An arginine near the very end of the target's chain marks the edge of this site, its positive charge sitting beside a helical strip of valines and isoleucines. The target is phosphinothricin acetyltransferase from Terrisporobacter, and the binder is a helical minibinder of 76 residues.

Target sequence: MNEFVMRFAEKKDAESILKIYAPYVVNTSITFEYTVPTIEEIGTRIEEIKGNYPYIVCESYNNVIGYAYANKAMIRDACNWNAELSIYVDRKHTHKGIGRGLYTCILEILAHQNVKNVYSIITVPNNNSIKLHEFFGFKKLGSYPNCGYKLGKWHDIIIMGRNLGNHKKPPNPFIKITDVSNDITNGILNVVSSIINNRI

Starting binder: DKKVMDAYNSVRRIITLIALGPPGEGVKNPDVRAEMNTLIDLLENITDEQFKDFIDTLPEDTYNQLMKLFKDFRAQ

The two are predicted to dock like this:
């Protein structure tokens, strides 16, 4: 039984991704965005990210139930070996393997891109997100108290991070996602899809 | 090269089995141990050139994880 599929996001996924994201915008401080984006805005974000970084969805029977992506963490050229991760899972689908599967895909792909450090920015409290990141070896690096105002409150964030490779001198160049072999990326997605279906 | 890709896919399966398995089990997980043995068999049946290609396919993080897994596997 092949309930779950890990695959690259496409622009046509924008509506499904927005259905997951919009409740977080309206009802939580997990994202500091105030206004729910349009489908077109989400589609543009998907295309912009896919030029350089992986954007992965998990489907359950052709319905997107979670997604994760990486993006440029810091603008300066000296920071080209960093990526920031984001992950959202539909709360209605409480399969614990979904988040782990998405992050397994993302981290394995980023390792092939010569990314050396990965970071996540987490609005606290968020025990589930913190535990997911700790499971993948992320550690708390610092906090920004009262850095976002939303829903009538000031909110803190934490920064979590981990190394993803050796910091060679000089580092190998960053490799865009579009320049990673399809055999490698499809292999990663297919292996994770196969194993998640066998364990759930 | 098919043999090289088979070995690489075995590494992917090991990492994924650990990531989706119970925390802390690592090489004690029977499915992981079975795949470690599969990987060993694959690596024993390739040439030195194929082994170099296999190593060159692995990202640094993957290589480091694999070396730690083999160390832990031998200790069992």
């Amino acid at each position: 039984m092949n309930e779950f599929v890990m695959r690259f996001a496409e622009k046509k996924d924008a509506e499904s991704i927005l259905k997951i994201y919009a409740p977080y915008v309206v009802n939580t401080s997990i994202t500091f965005e105030y206004t729910v984006p349009t489908i077109e805005e989400i589609g543009t974000r998907i295309e912009e990210i896919k030029g350089n970084y992986p954007y992965i969805v998990c489907e359950s029977y052709n319905n997107v139930i979670g997604y994760a992506y990486a993006n440029k963490a810091m603008i300066r050229d000296a920071c080209n070996w960093n990526a920031e991760l984001s992950i959202y899972v539909d709360r209605k689908h409480t399969h614990k393997g979904i988040g782990r599967g998405l992050y397994t895909c993302i981290l394995e792909i980023l390792a092939h891109q010569n990314v050396k450090n990965v970071y996540s920015i987490i609005t606290v409290p968020n025990n589930n997100s913190i535990k997911l990141h700790e499971f993948f070896g992320f550690k708390k690096l610092g906090s920004y108290p009262n850095c976002g105002y939303k829903l009538g409150k000031w909110h803190d964030i934490i920064i979590m991070g981990r190394n993803l490779g050796n910091h060679k001198k000089p580092p190998n160049p960053f490799i865009k996602i579009t320049d990673v072999s399809n055999d490698i990326t499809n292999g990663i997605l297919n292996v994770v899809s196969s194993i998640i279906n066998n364990r759930i | 090269d098919k043999k090289v890709m088979d070995a690489y896919n075995s590494v992917r399966r090991i990492i994924t089995l650990i990531a989706l398995g119970p925390p802390g089990e690592g090489v004690k997980n029977p499915d992981v141990r079975a795949e470690m043995n599969t990987l060993i068999d694959l690596l024993e049946n390739i040439t030195d050139e194929q082994f170099k290609d296999f190593i060159d396919t692995l990202p640094e993080d993957t290589y480091n994880q694999l070396m730690k897994l083999f160390k832990d596997f031998r200790a069992q």

Every structure and every shift in binding here comes from computation, not measurement. Each step makes substitutions in the template, meaning the best design so far. Residues numbered up to 76 are the binder's, while every target residue we meet is numbered 97 or higher.

## Step 1: R13W and G21N

On the binder's first helix, Arg13 rests against target Ile195, while the backbone of loop residue Gly21 hydrogen-bonds to target Arg100. What happens to affinity when R13W and G21N are introduced?

Result: Predicted affinity falls, so the template stays. Trp13 spreads over Val191, Ser194 and Ile195, and Asn21 keeps the backbone bond, but Ala19 loses touch with Thr104. Neither substitution can be blamed alone.

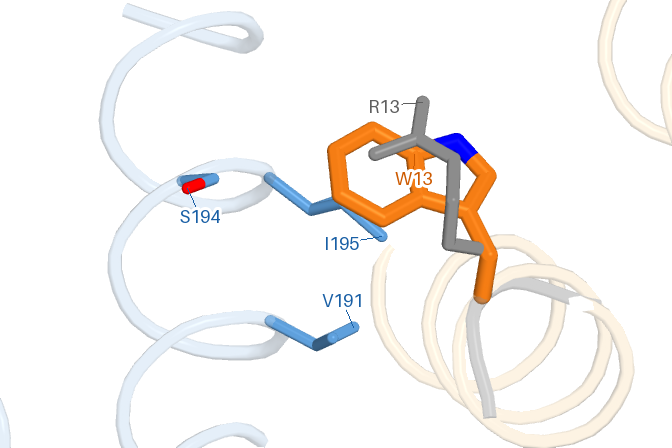
R13W beside target Val191, Ser194 and Ile195, with the old side chain gray, the new one orange and target residues blue. Each close-up shows one of several predicted models, with close polar atoms joined by dashes; the discussion ignores those that don't recur across predictions.

## Step 2: P22T

Pro22 sits in a binder loop without lasting contact to the target. Does the P22T variant lose affinity?

Result: No, predicted affinity is preserved. Thr22 finds no steady partner either, which probably explains the indifference. We keep proline.

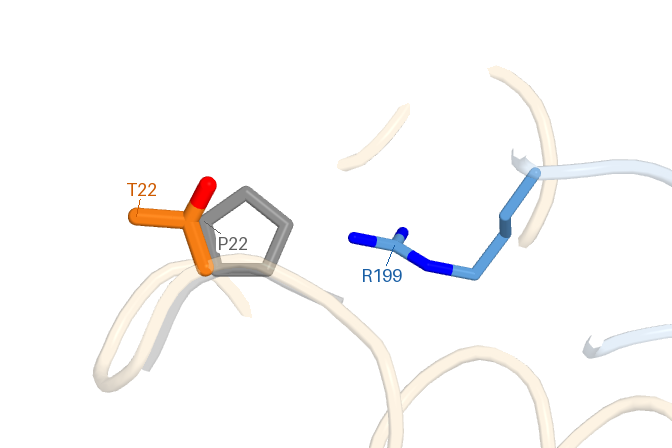
P22T, shown with target Arg199.

## Step 3: R13V, G21Y and P23F

Arg13 touches Ile195, the Gly21 backbone bonds to Arg100, and loop residue Pro23 leans on Phe135. Would you expect R13V, G21Y and P23F to help the binder engage?

Result: No, they are predicted to hinder it severely, and we drop them. No reliable bound arrangement emerges. Two new aromatic rings may crowd the loop, but there are no contacts to check that idea against.

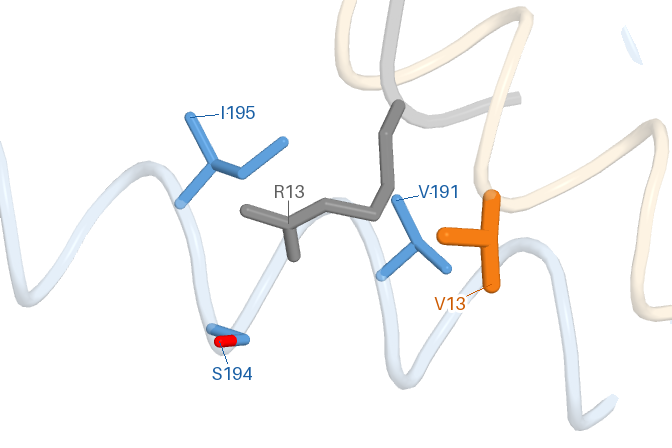
R13V laid onto the template's pose, with target Val191, Ser194 and Ile195.

## Step 4: N29D

Loop residue Asn29 only grazes target Arg199, our arginine at the edge. Does N29D retain, exceed or fall short of the template's binding?

Result: It retains the predicted binding and is not adopted. Asp29 forms a salt bridge with Arg199, which also meets Leu20 and the Leu17 backbone. Elsewhere, Glu60 parts from Lys168 and Asn64 from Asn166, so gains and losses may cancel.

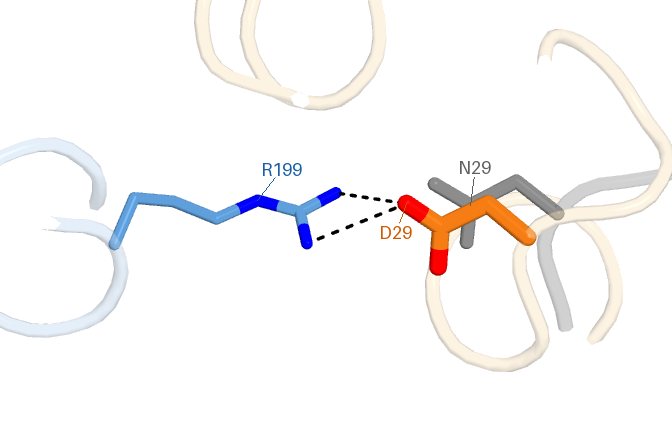
N29D beside target Arg199.

## Step 5: Y8N

Tyr8, on the first helix, lies against target His112 and hydrogen-bonds to it. Can you tell me whether Y8N tends to improve or spoil binding?

Result: It improves predicted binding and enters the template. Asn8 holds no steady contact, while binder Ile15 now meets Glu108. The helix may settle differently, but the contacts do not really explain the gain.

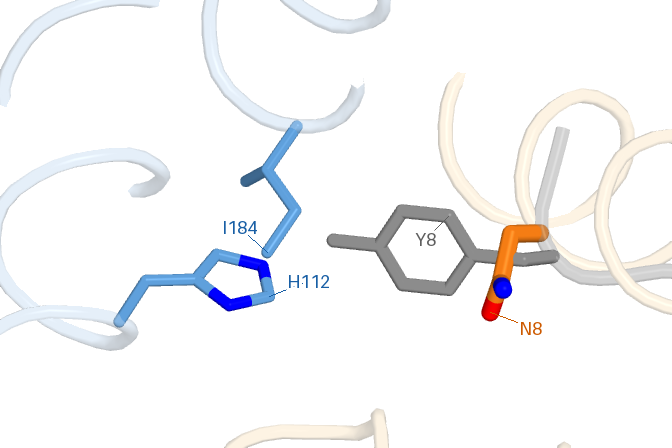
Y8N with target His112 and Ile184.

## Step 6: L17M

Farther along that helix, Leu17 nestles against target Ile195. What happens to affinity with L17M?

Result: Computed affinity falls, and leucine stays. Met17 still reaches Ile195, but the contact between Ile15 and Glu108 disappears. A branched side chain may seat the helix better here than flexible methionine does.

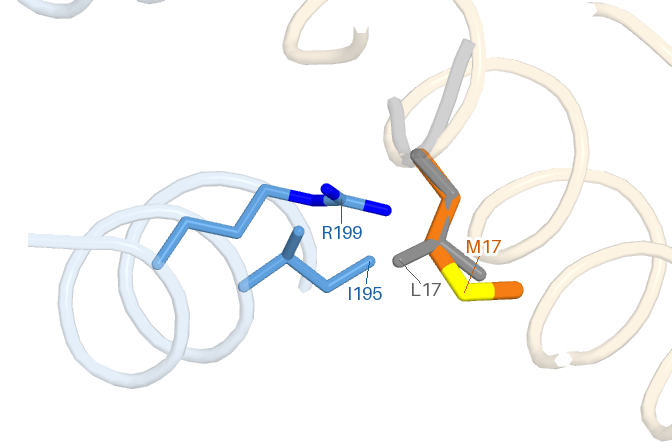
L17M with target Ile195 and Arg199.

## Step 7: R13L, A19Q and D61L

In this template Arg13 touches Val191 and Ile195, and Ala19 touches Thr104 and Phe136. On the fourth helix, Asp61 pairs with Arg162 and rests on Leu164. Does a variant with R13L, A19Q and D61L lose affinity?

Result: Yes, the predicted loss is large, and we discard the set. No dependable complex forms in the model. Removing a salt bridge or putting an amide against a phenylalanine could each hurt, but this step cannot separate the three substitutions.

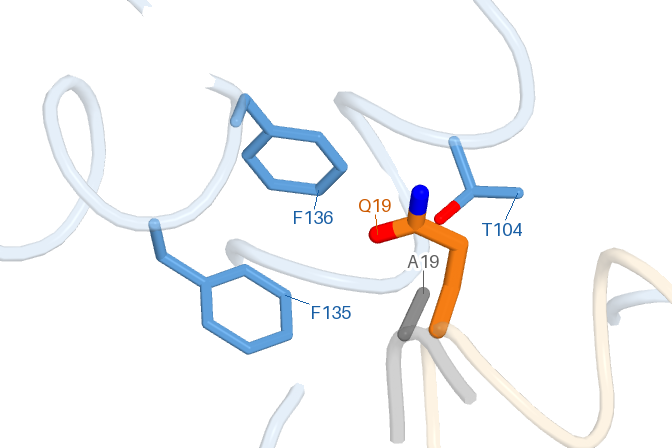
A19Q with target Thr104, Phe135 and Phe136.

## Step 8: T16L

Thr16, on the first helix, fits against target Val192 and Ile195. Would you expect the more hydrophobic T16L to help?

Result: No, it is predicted to hinder engagement greatly, so threonine stays. The binder no longer settles convincingly on the target. Leucine suits the chemistry of these neighbours, so the likely trouble is lack of room.

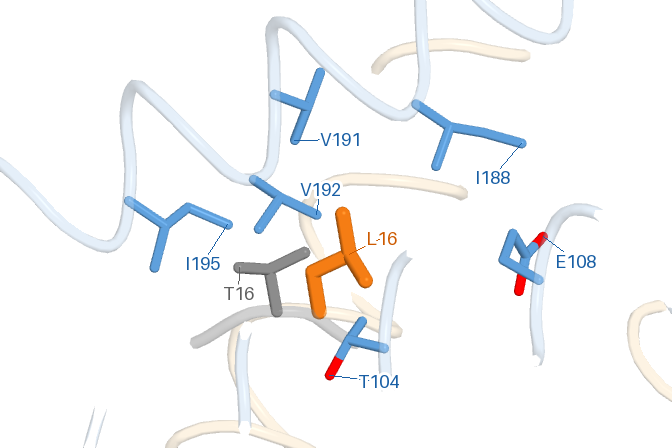
T16L among target Thr104, Glu108, Ile188, Val191, Val192 and Ile195.

## Step 9: A19Q

Ala19, late in the first helix, contacts target Thr104 and Phe136. Does A19Q alone retain, exceed or fall short of the template's binding?

Result: It falls far short in the prediction and is rejected. With no trustworthy placement we can only infer that a polar amide suits this largely nonpolar spot poorly. This substitution could by itself account for step 7.

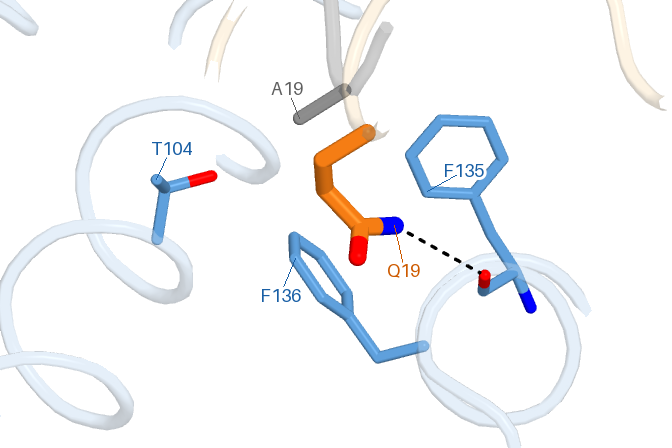
A19Q beside target Thr104, Phe135 and Phe136.

## Step 10: N29D and E60D

Asn29 currently has no steady partner. Glu60, on the fourth helix, forms salt bridges with target Lys116 and Lys168 and bonds to the Asn166 backbone. Do N29D and E60D together tend to improve or spoil binding?

Result: They improve modelled binding, and both join the template. Asp29 pairs with Arg199, which also engages Leu17. Asp60 gives up Lys168, keeps Lys116 and Asn166, and adds Gly165. The shorter acid may fit more snugly, but N29D alone is tested only on an earlier template, so the credit stays shared.

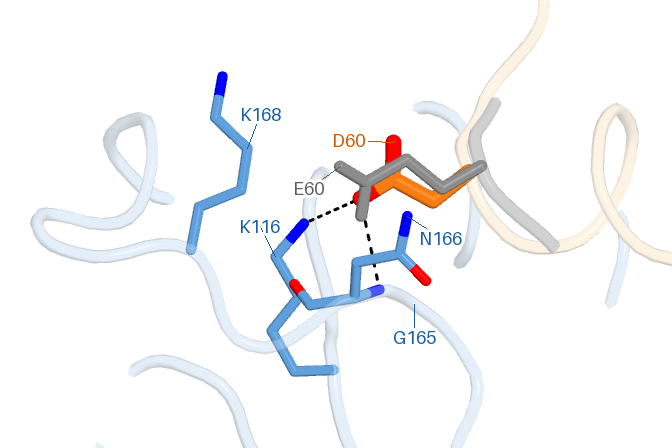
E60D with target Lys116, Gly165, Asn166 and Lys168.

## Step 11: R12K, D60P and D61L

Arg12, on the first helix, lies across target Gly187, Ile188 and Val191. Asp60 and Asp61 pair with Lys116 and Arg162 respectively. What happens to affinity with R12K, D60P and D61L?

Result: Predicted affinity falls steeply, and the template stands. The model yields no credible binding position. Stripping both acids from opposite a basic patch is a plausible cause, though no substitution is isolated.

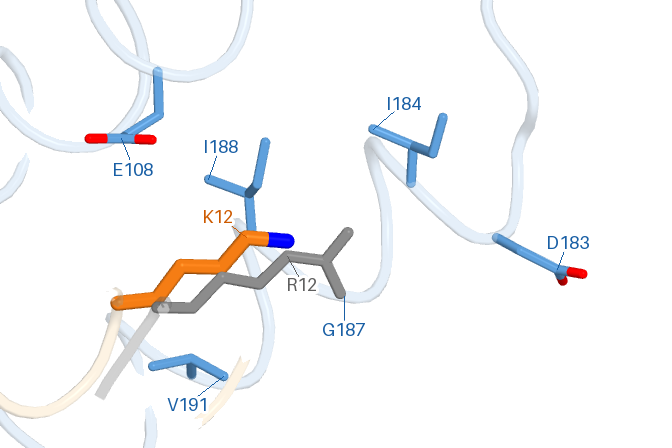
R12K with target Glu108, Asp183, Ile184, Gly187, Ile188 and Val191.

## Step 12: N8Y, R12M and Q65R

Arg12 still covers Gly187, Ile188 and Val191, while Asn8 and fourth-helix Gln65 lack steady contacts. Does a variant with N8Y, R12M and Q65R lose affinity?

Result: No, it gains predicted affinity and becomes the template. Tyr8 hydrogen-bonds to Glu108 and His112 and touches Ile184 and Ile188. Met12 lies against Glu108, Ile188 and Val191, while Arg65 stays unengaged. Binder Met5, Asn9 and Thr62 pick up Ile184, Val191 and Glu108 respectively.

Removing Tyr8 helps in step 5, so its value probably depends on its neighbours. Methionine may suit the nonpolar strip and let the ring settle, but the gain belongs to the trio.

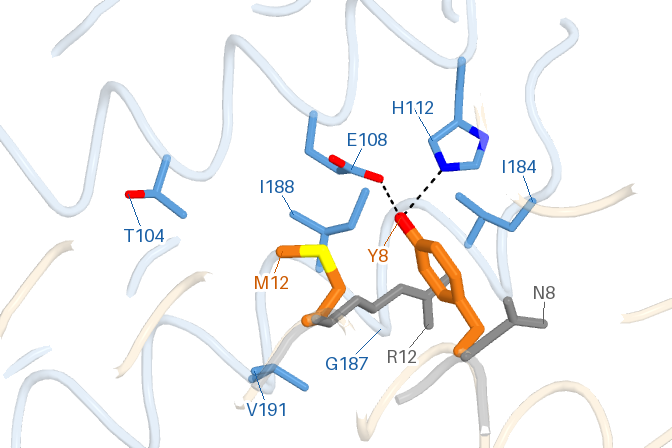
R12M and N8Y with target Thr104, Glu108, His112, Ile184, Gly187, Ile188 and Val191.

## Step 13: D60Q

Asp60 now bridges to both Lys116 and Lys168 and touches Gly165 and Asn166. Would you expect D60Q to help engagement?

Result: No, modelled engagement seems unaffected, and aspartate stays. Gln60 keeps only the Asn166 contact. These salt bridges may be worth little, as is common where water competes for the charges.

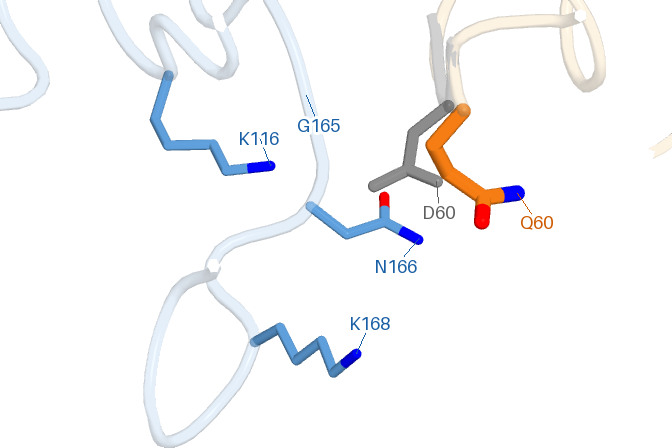
D60Q with target Lys116, Gly165, Asn166 and Lys168.

## Step 14: M5W and D61Y

Met5, early in the first helix, touches Asp183 and Ile184, while Asp61 meets Arg162 and Leu164. With M5W and D61Y, does the binder retain, exceed or fall short of the template's binding?

Result: It retains the computed binding, and neither substitution is kept. Trp5 has the same partners. Tyr61 trades the salt bridge for packing against Leu107, Glu108, Ala111, Arg162 and Leu164, plus a backbone bond to Leu164. Arg65 pairs with Glu108, but Tyr8 loses its Glu108 bond and Ile188 contact, and Asp60 loses Lys168. The exchange appears even.

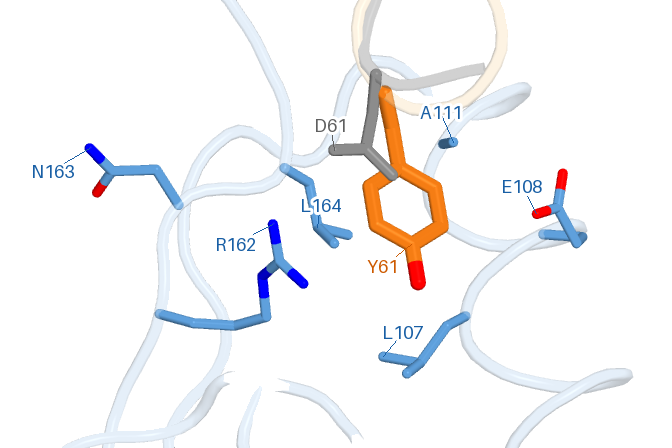
D61Y with target Leu107, Glu108, Ala111, Arg162, Asn163 and Leu164.

## Step 15: T57Q, D60L and T62G

Thr57, on the third helix, brushes His112 and Ile184. On the fourth, Asp60 pairs with the two target lysines and Thr62 hydrogen-bonds to Glu108. Would you say T57Q, D60L and T62G improve or spoil binding?

Result: They spoil predicted binding badly and are dropped. Gln57 remains marginal, while Leu60 and Gly62 hold no steady contacts. Met5, Tyr8 and Asn64 also lose contacts, although Arg65 gains Glu108. Giving up polar anchors together, with a helix-weakening glycine, may loosen the fourth helix.

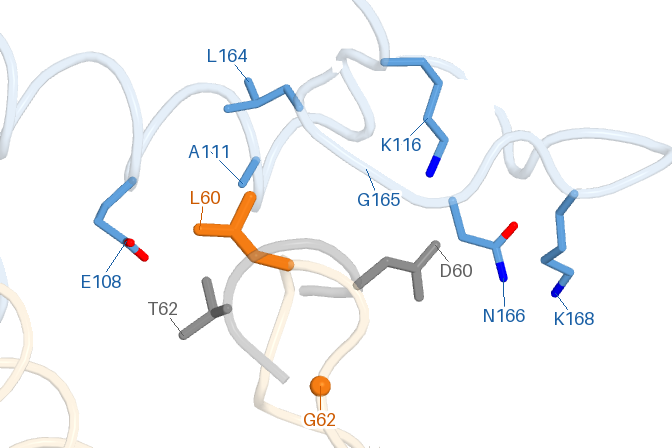
D60L and T62G with target Glu108, Ala111, Lys116, Leu164, Gly165, Asn166 and Lys168.

## Step 16: N9Q, D29Y and T57S

First-helix Asn9 rests on Val191, Asp29 pairs with Arg199, and Thr57 skims His112 and Ile184. What happens to affinity with N9Q, D29Y and T57S?

Result: Predicted affinity holds steady, and the template is unchanged. Gln9 keeps Val191, Ser57 grazes His112, and Tyr29 hardly reaches Arg199. Met5 loses Ile184. A new bond from the Leu20 backbone to Arg199 may offset the missing salt bridge.

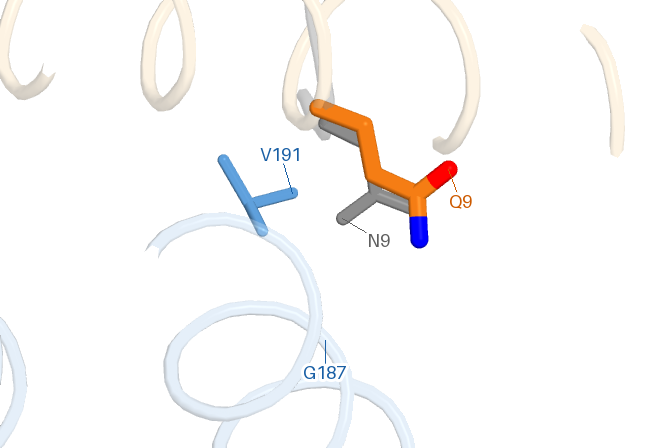
N9Q with target Gly187 and Val191.

## Step 17: R13K and A19L

Arg13 lies along Val191 and Ile195, and Ala19 now offers its backbone to Arg100. Does a variant with R13K and A19L lose affinity?

Result: No, modelled affinity is preserved, though the pair is not adopted. Lys13 keeps both partners. Leu19 keeps the backbone bond and adds Thr104, Phe135 and Phe136, suggesting that glutamine's problem is polarity more than size, albeit on another template. Any benefit may be cancelled as Arg65 nears the like-charged Arg162 and Asn64 releases Asn166.

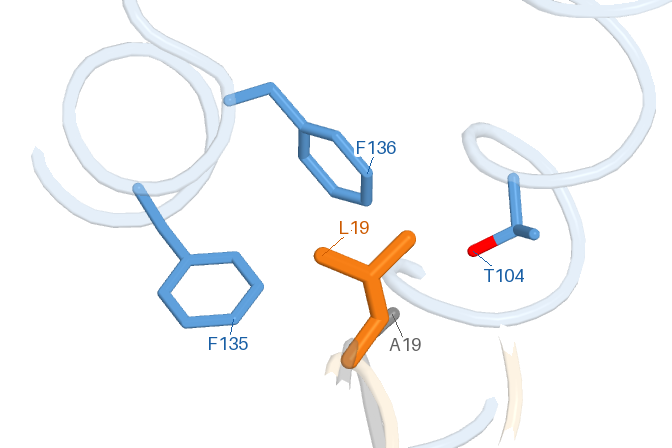
A19L with target Thr104, Phe135 and Phe136.

## Step 18: L17I, I46V and D60E

Leu17 touches Ile195 and Arg199, loop residue Ile46 has no regular target partner, and Asp60 pairs with Lys116 and Lys168. Would you expect L17I, I46V and D60E to help?

Result: No, predicted engagement seems unaffected, so the template stays. Ile17 keeps leucine's partners and Val46 remains uninvolved. Glu60 holds both lysines and bonds to the Asn166 backbone, while Asn64 loses its bond to that residue. Similar chemistry apparently does a similar job.

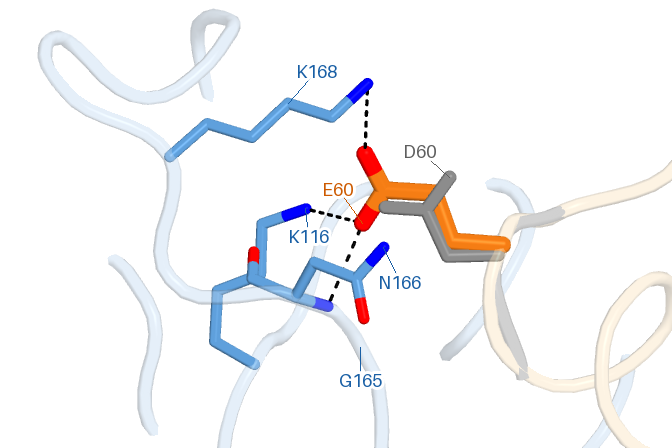
D60E with target Lys116, Gly165, Asn166 and Lys168.

## What this target wants

The best design comes from step 12 and is predicted to bind far better than the start, through a confidently modelled interface. It carries R12M, N29D, E60D and Q65R, with Tyr8 restored.

Final binder: DKKVMDAYNSVMRIITLIALGPPGEGVKDPDVRAEMNTLIDLLENITDEQFKDFIDTLPDDTYNRLMKLFKDFRAQ

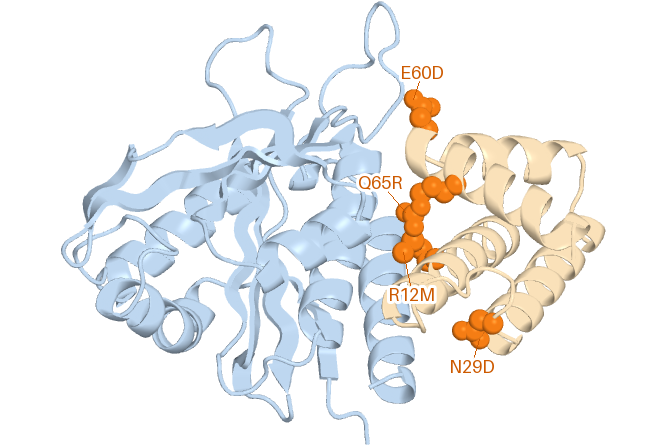
The whole final complex, with the target pale blue, the binder pale orange and side chains that differ from the start as orange spheres.

The predictions favor a first helix laid along the target's nonpolar strip from Ile184 to Ile196. Met12 works in company with Tyr8, which bonds to target Glu108 and His112. Position 13 takes a long arginine or lysine, 16 a compact threonine, and 17 a branched leucine or isoleucine. Position 19 accepts nonpolar alanine or leucine, and Leu20, never varied, reaches Ile195 and Ile196.

Around that core, the predictions favor polar partners: binder Asp29 and Asp31 at target Arg199, Asp60 at Lys116 and Lys168, Asp61 at Arg162, and Thr62 at Glu108. Individual salt bridges appear negotiable, since variants with Gln60, Tyr29 or Tyr61 hold level.

The predictions argue most strongly against leucine at 16 and glutamine at 19, and also against methionine at 17. With less certainty, because those substitutions come in groups, they discourage aromatic bulk at 21 and 23 and the removal of several polar contacts from positions 60 to 62 at once.